Q: The target is macrophage migration inhibitory factor from Giardia intestinalis: MAYAHITLSHEFPIIEMDDFIKCTTQAICDATGKPEAYILVTASRENFVAGLLPQSQIFVQLTIVGVDDPFRSEQISKFICRRLLLYKKELASSQVNIVITYKPRGTLCVCGNQV

The starting nanobody, numbered sequentially, is: QVQLVESGGGLVQAGGSLRLSCAASGRSVSSYHIGWYRQAPGKQRELVAAITNDDITNYGDFVKGRFTISRGNAKNTVYLQMNSLSVEDTAVYYCAAKDGEDEGGSLFAPSSLQYWGQGTQVTVSS

Here is the predicted structure of the unmutated complex.
């Protein structure tokens, strides 16, 4: 199981949010090797206040049920970033920030049942 | 159109190494997303390693840092360096490609690949 919430700046160019979520879900499937049925993606828009340079425009919070693996985390991060940069050519990779959190089996539930 | 031919498979002892080659004819390998897949008897094909047309790499969970994918544009070839092999790595290894301009759908799911090689057998003995 994996879950991602994607926070976008208001100026990030998306025509259809459902299409963005579907494409991003497929990118997470490719990056993690997990079936699409095990991936949930949500997205929202927010105001980003300056704190990093260059200023961030996309923040990805990805939660994976499993054991932390730094090599895997780097691979996943690079692949997701690549897919997101296709939406805006002026976007620098430093404006895409990704955090990956690993949770033990049994911490994600479907219909009230642990998975 | 591209044709893909795998080579470099064979018999190797556990703990050993092999280097697989995927030679392309036709268009340059840099025009494609290219991956290595494997299939053991009775199992489905699974991703081993992939490289996008712009050199972003990905690996299956079971690889755990043991394998490295690379692209040699001068020889129009994609390589898989396989180290620390174990008996669980025994399978037929396939090279496959998707047009690099095609960013739709999954890039690496087996059903999304457009061109397949015929495969090369890797057998790891204990």
């Amino acid at each position: 199981m994996a879950y991602a919430h994607i926070t976008l700046s208001h100026e990030f160019p998306i025509i259809e949010m459902d299409d963005f979520i579907k494409c991003t879900t497929q990118a997470i499937c490719d990056a993690t090797g997990k079936p699409e049925a095990y991936i949930l993606v949500t997205a929202s828009r927010e105001n980003f206040v300056a704190g990093l340079l260059p200023q961030s425009q996309i923040f990805v919070q990805l939660t994976i049920v499993g054991v932390d693996d730094p090599f895997r985390s780097e691979q996943i991060s690079k692949f997701i970033c690549r897919r997101l940069l296709l939406y805006k050519k002026e976007l620098a990779s430093s404006q895409v920030n990704i955090v990956i959190t690993y949770k033990p089996r049994g911490t994600l539930c479907v219909c009230g049942n642990q998975v | 159109q591209v044709q893909l031919v795998e080579s470099g498979g064979g018999l190797v002892q556990a703990g050993g190494s092999l280097r697989l080659s995927c030679a392309a004819s036709g268009r340059s390998v840099s025009s494609y997303h290219i991956g290595w897949y494997r299939q053991a008897p009775g199992k489905q094909r699974e991703l081993v390693a992939a490289i996008t047309n712009d050199d972003i790499t990905n690996y299956g969970d079971f690889v755990k840092g043991r394998f490295t994918i690379s692209r040699g544009n001068a020889k129009n070839t994609v390589y898989l360096q396989m180290n620390s092999l174990s008996v669980e790595d025994t399978a037929v290894y396939y090279c496959a490609a998707k047009d690099g301009e095609d960013e739709g759908g999954s890039l690496f799911a087996p059903s999304s690949l457009q061109y397949w090689g015929q495969g090369t057998q890797v057998t790891v003995s204990s």

A: All structures and binding outcomes here are computed predictions, not measurements.

Q: The first step edits the binder: S to T at position 28, Y to L at 32 and E to L at 103. Only E103, in CDR3, has steady contacts, salt-bridging target R82 and touching L86. How does the variant bind?

A: Far more weakly than the starting baseline, in the prediction. No reliable pose emerges. Losing the salt bridge may matter, but the edits cannot be separated.

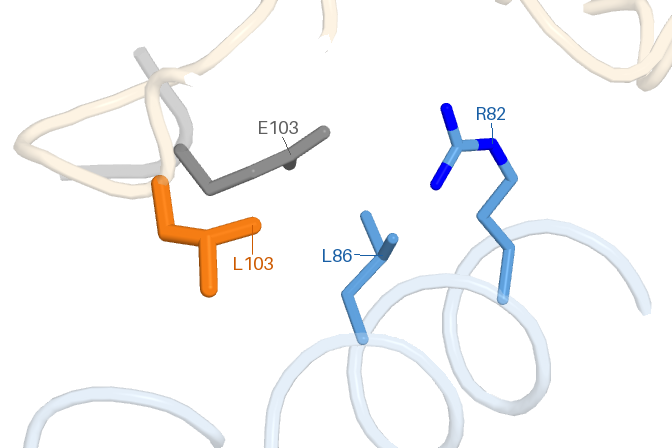
E to L at position 103 near target R82 and L86, with the old side chain gray, the new orange and target residues blue. In every panel, a dashed line is a polar contact in that particular model; the text counts only contacts that most of the models share.

Q: Binder D54, in CDR2, also salt-bridges target R82. How does D to T at position 54 alter recognition?

A: Predicted recognition worsens sharply, leaving the pose uncertain. Neutral threonine probably cannot replace the charge pairing with arginine.

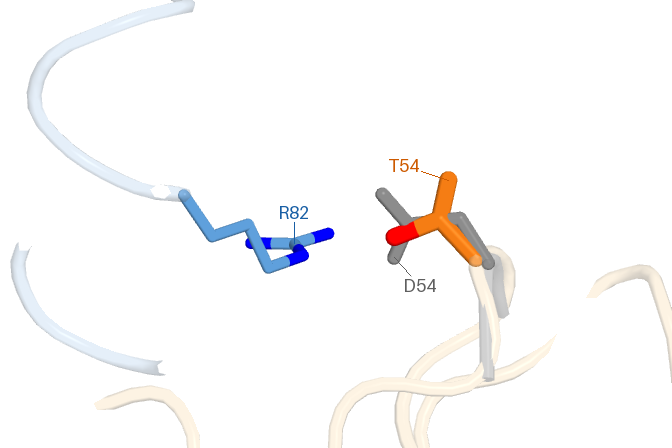
D to T at position 54, overlaid on the baseline pose beside target R82.

Q: Binder I56 rests against target F79 and R82. Does binding rise with I to Y at position 56?

A: No, predicted binding stays about flat, so isoleucine remains. Tyrosine meets target K78 and R82, while binder Y59 loses its backbone hydrogen bond to target R72. Gains and losses may cancel.

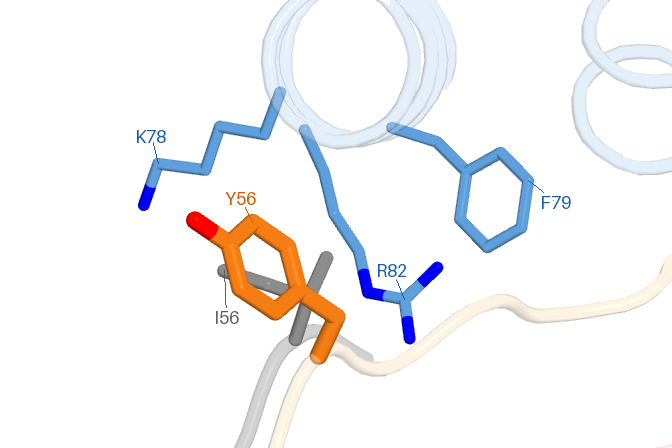
I to Y at position 56, with target K78, F79 and R82.

Q: Binder T52 lies against target R82. Is T to H at position 52 a downgrade?

A: Yes, a large predicted downgrade, without a dependable pose. Histidine's ring may be too bulky beside that arginine.

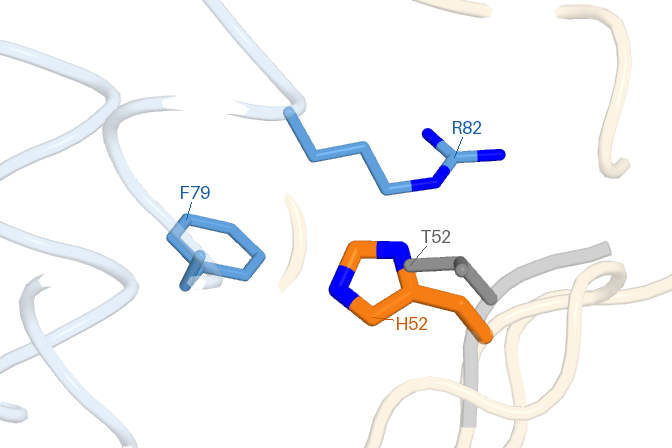
T to H at position 52, with target F79 and R82.

Q: Binder N58 hydrogen-bonds to target R72 and the backbone of D30. How does N to D at position 58 compare?

A: It is predicted to bind more weakly, and its placement is unresolved. Aspartate lacks asparagine's hydrogen-bond donor, and its charge may be unwelcome near target D30.

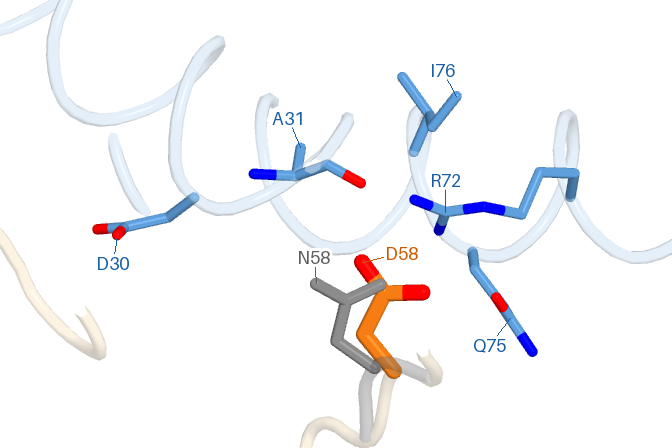
N to D at position 58, overlaid on the baseline pose near target D30, A31 and R72.

Q: Binder N53 hydrogen-bonds to target R82, binder I56 touches target F79 and R82, and binder L107 touches target F79 while its backbone bonds to D30. What happens to recognition with N to D at position 53, I to D at 56 and L to K at 107?

A: Modelled recognition worsens greatly, with no trustworthy pose. Putting charges around target F79 could be costly, though no single edit can be blamed.

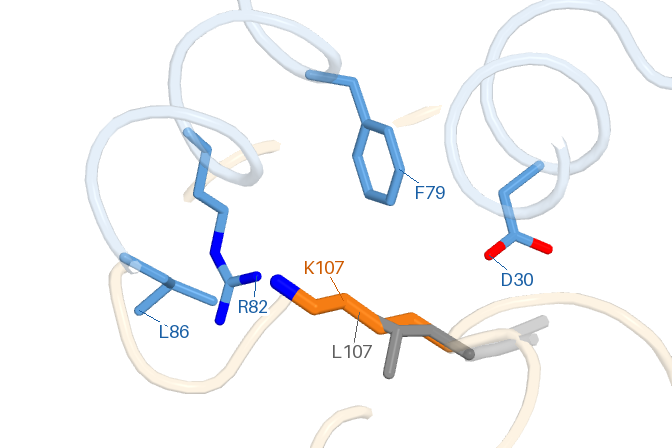
L to K at position 107, overlaid on the baseline pose near target D30, F79, R82 and L86.

Q: Does binding rise with N to F at position 53, replacing that hydrogen-bond partner of target R82?

A: No, predicted binding falls, and the pose is unclear. Phenylalanine's side chain cannot hydrogen-bond as asparagine does, a plausible cause.

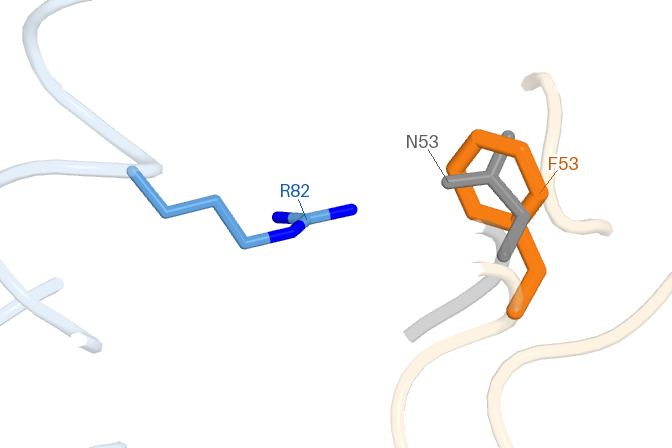
N to F at position 53, with target R82.

Q: Binder S106, in CDR3, hydrogen-bonds to target D30. Is S to T at position 106 a downgrade?

A: No, a predicted upgrade, and it becomes the baseline. Threonine trades that bond for contact with target Q26. Binder T52 and N58 gain contact with target F79, while binder F108 stops packing against target D30. The added methyl may seat the loop better against the helix.

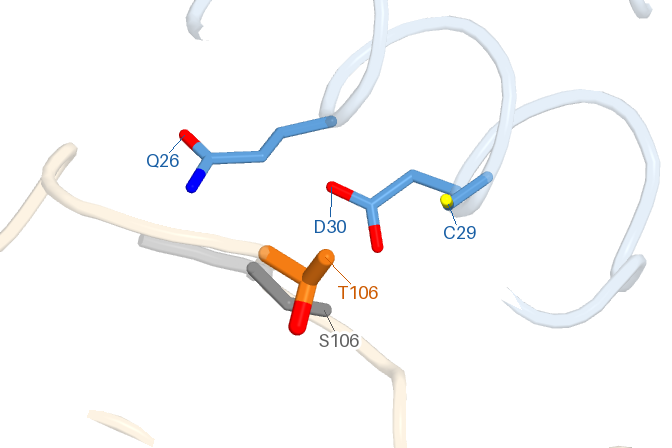
S to T at position 106, with target Q26, C29 and D30.

Q: Binder D54 still salt-bridges target R82. How does D to E at position 54 compare?

A: It is expected to bind far more weakly, with no clear pose. The charge is preserved, so the extra methylene probably misplaces the carboxylate.

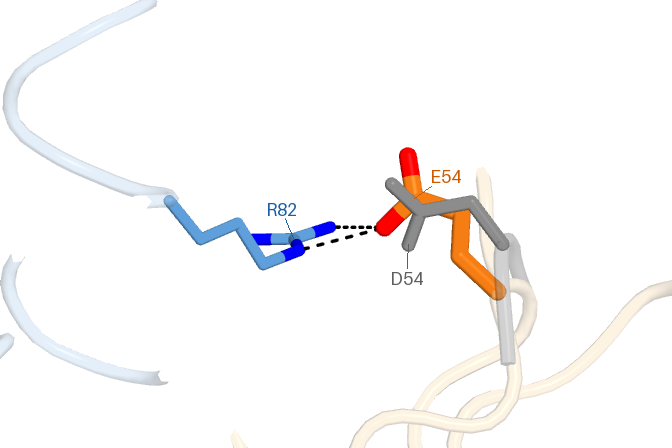
D to E at position 54, with target R82.

Q: This step combines D to Q at position 54, Y to F at 59 and F to Y at 108. Binder D54 pairs with target R82. The backbones of binder Y59 and F108 bond to target R72 and D30 respectively, and F108 touches target F79. How does recognition change?

A: It worsens greatly in the prediction, and no pose is convincing. Losing aspartate 54 is a suspect, given earlier steps, but is not isolated here.

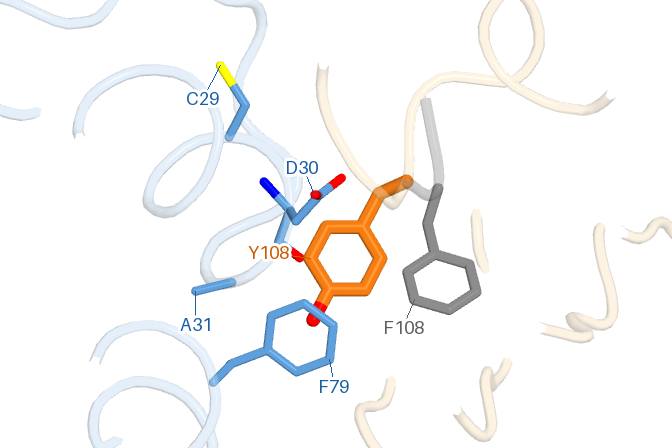
F to Y at position 108, overlaid on the baseline pose near target C29, D30, A31 and F79.

Q: Binder N58 now touches target F79 and hydrogen-bonds to R72 and the backbones of D30 and A31. Does binding rise with N to I at position 58?

A: Yes, predicted binding rises, and the edit is kept. Isoleucine nestles against target A31 and F79, apparently a patch that rewards nonpolar contact. Binder T57 gains a hydrogen bond to target Q75, and binder Y59 and T106 reach target F71 and D30 respectively. Binder D61 loses its salt bridge to target R72.

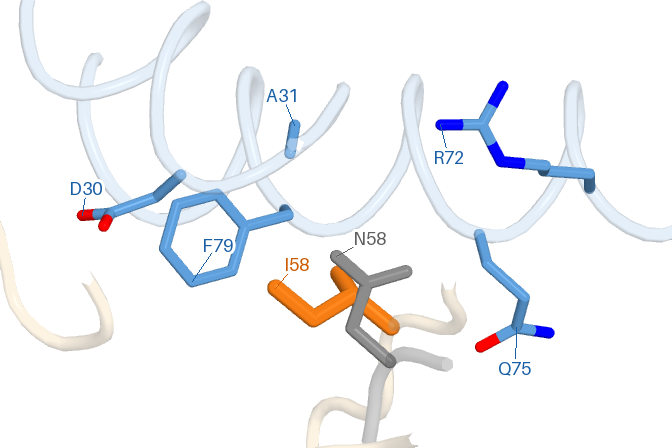
N to I at position 58, with target D30, A31, R72, Q75 and F79.

Q: Next come I to V at position 34, I to Y at 56 and I to L at 58. Binder I34 has no steady contact, I56 touches target K78, F79 and R82, and I58 touches target A31 and F79. Is this a downgrade?

A: No, a computed upgrade, and all three carry forward. V34 still lacks steady contact, Y56 keeps target K78 and R82, and L58 keeps both partners. Binder F108 shifts its packing from target F79 to D30. These contacts do not clearly explain the gain or single out an edit.

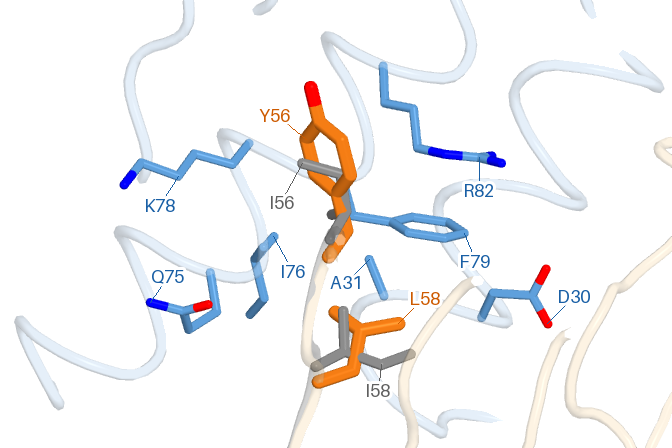
I to L at position 58 and I to Y at 56, near target A31, K78, F79 and R82.

Q: Binder L58 sits against target A31 and F79. How does restoring asparagine, L to N at position 58, compare?

A: Modelled binding is far weaker. Asparagine's hydrogen bonds and binder D61's salt bridge return, but binder Y59, T106 and L107 lose packing against target F71, D30 and F79 respectively. The polar bonds probably do not repay the cost of stripping water from the amide.

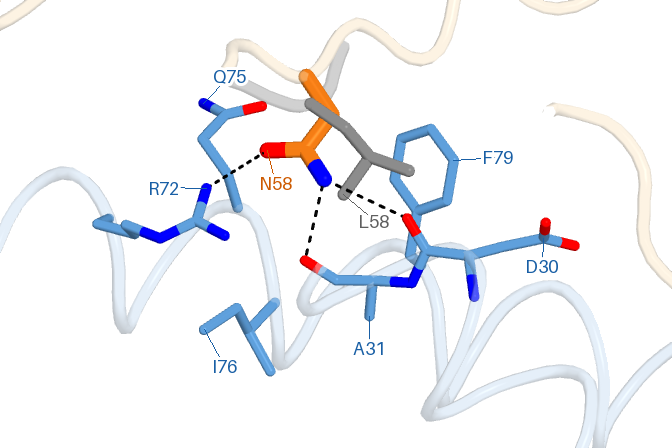
L to N at position 58, with target D30, A31, R72 and F79.

Q: Binder Y56 touches target K78 and R82, T57 bonds to target Q75, and E103 meets target R82 and L86. How do Y to S at position 56, T to L at 57 and E to D at 103 alter recognition?

A: Predicted recognition worsens. D103 retains the salt bridge and the contact with target L86, but S56 only grazes target F79 and R82, and L57 hardly reaches target Q75. Weaker CDR2 contacts may be responsible, though the edits are not separated.

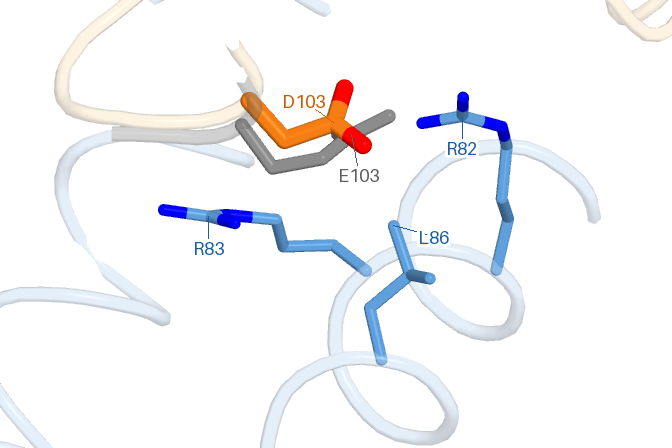
E to D at position 103, with target R82, R83 and L86.

Q: Binder L107 touches target F79, and its backbone bonds to target D30. Does binding rise with L to Y at position 107?

A: No, predicted binding falls steeply, with no reliable placement. The larger, more polar ring may not fit between those residues.

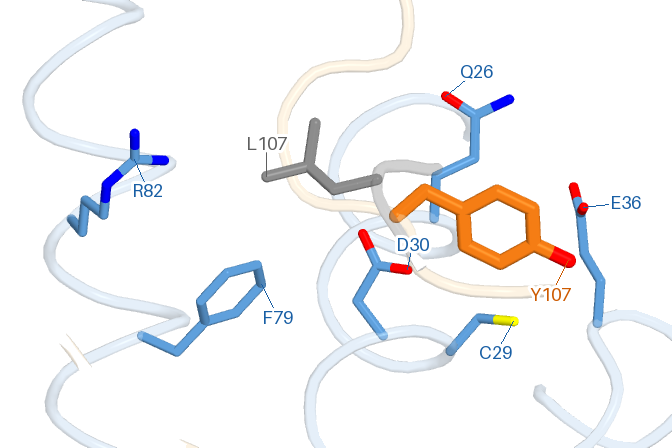
L to Y at position 107, overlaid on the baseline pose near target D30, F79 and R82.

Q: Which design is best overall?

A: The one carrying V34, Y56, L58 and T106, predicted to bind far better than the start, with a confidently modelled interface: QVQLVESGGGLVQAGGSLRLSCAASGRSVSSYHVGWYRQAPGKQRELVAAITNDDYTLYGDFVKGRFTISRGNAKNTVYLQMNSLSVEDTAVYYCAAKDGEDEGGTLFAPSSLQYWGQGTQVTVSS

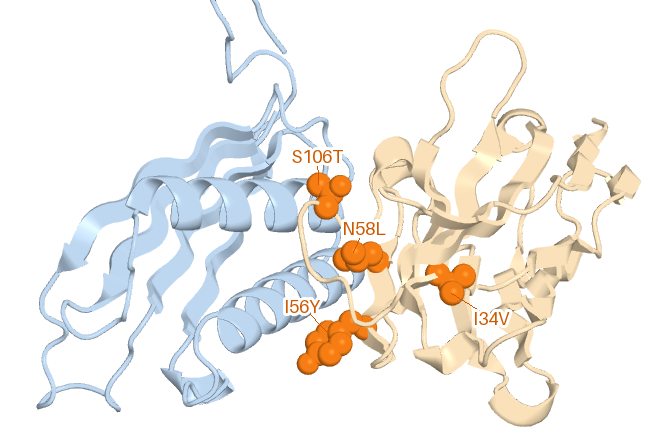
The final complex, with the target pale blue, the binder pale orange and side chains differing from the start as orange spheres.

Q: What does this target want from a binder?

A: The predictions favor surrounding target R82 with a compact T52, a hydrogen-bonding N53 and acidic D54 and E103. They favor a branched hydrophobic residue at binder position 58 against target A31 and F79, leucine at 107 against target F79, and threonine at 106 along target Q26, C29 and D30. Position 56 accepts isoleucine or tyrosine. Hydrogen bonds link binder T57 to target Q75, the Y59 backbone to target R72, and the L107 and F108 backbones to target D30.

They disfavor neutralising or lengthening binder D54, putting histidine at 52, phenylalanine at 53 or tyrosine at 107, and using asparagine or aspartate at 58.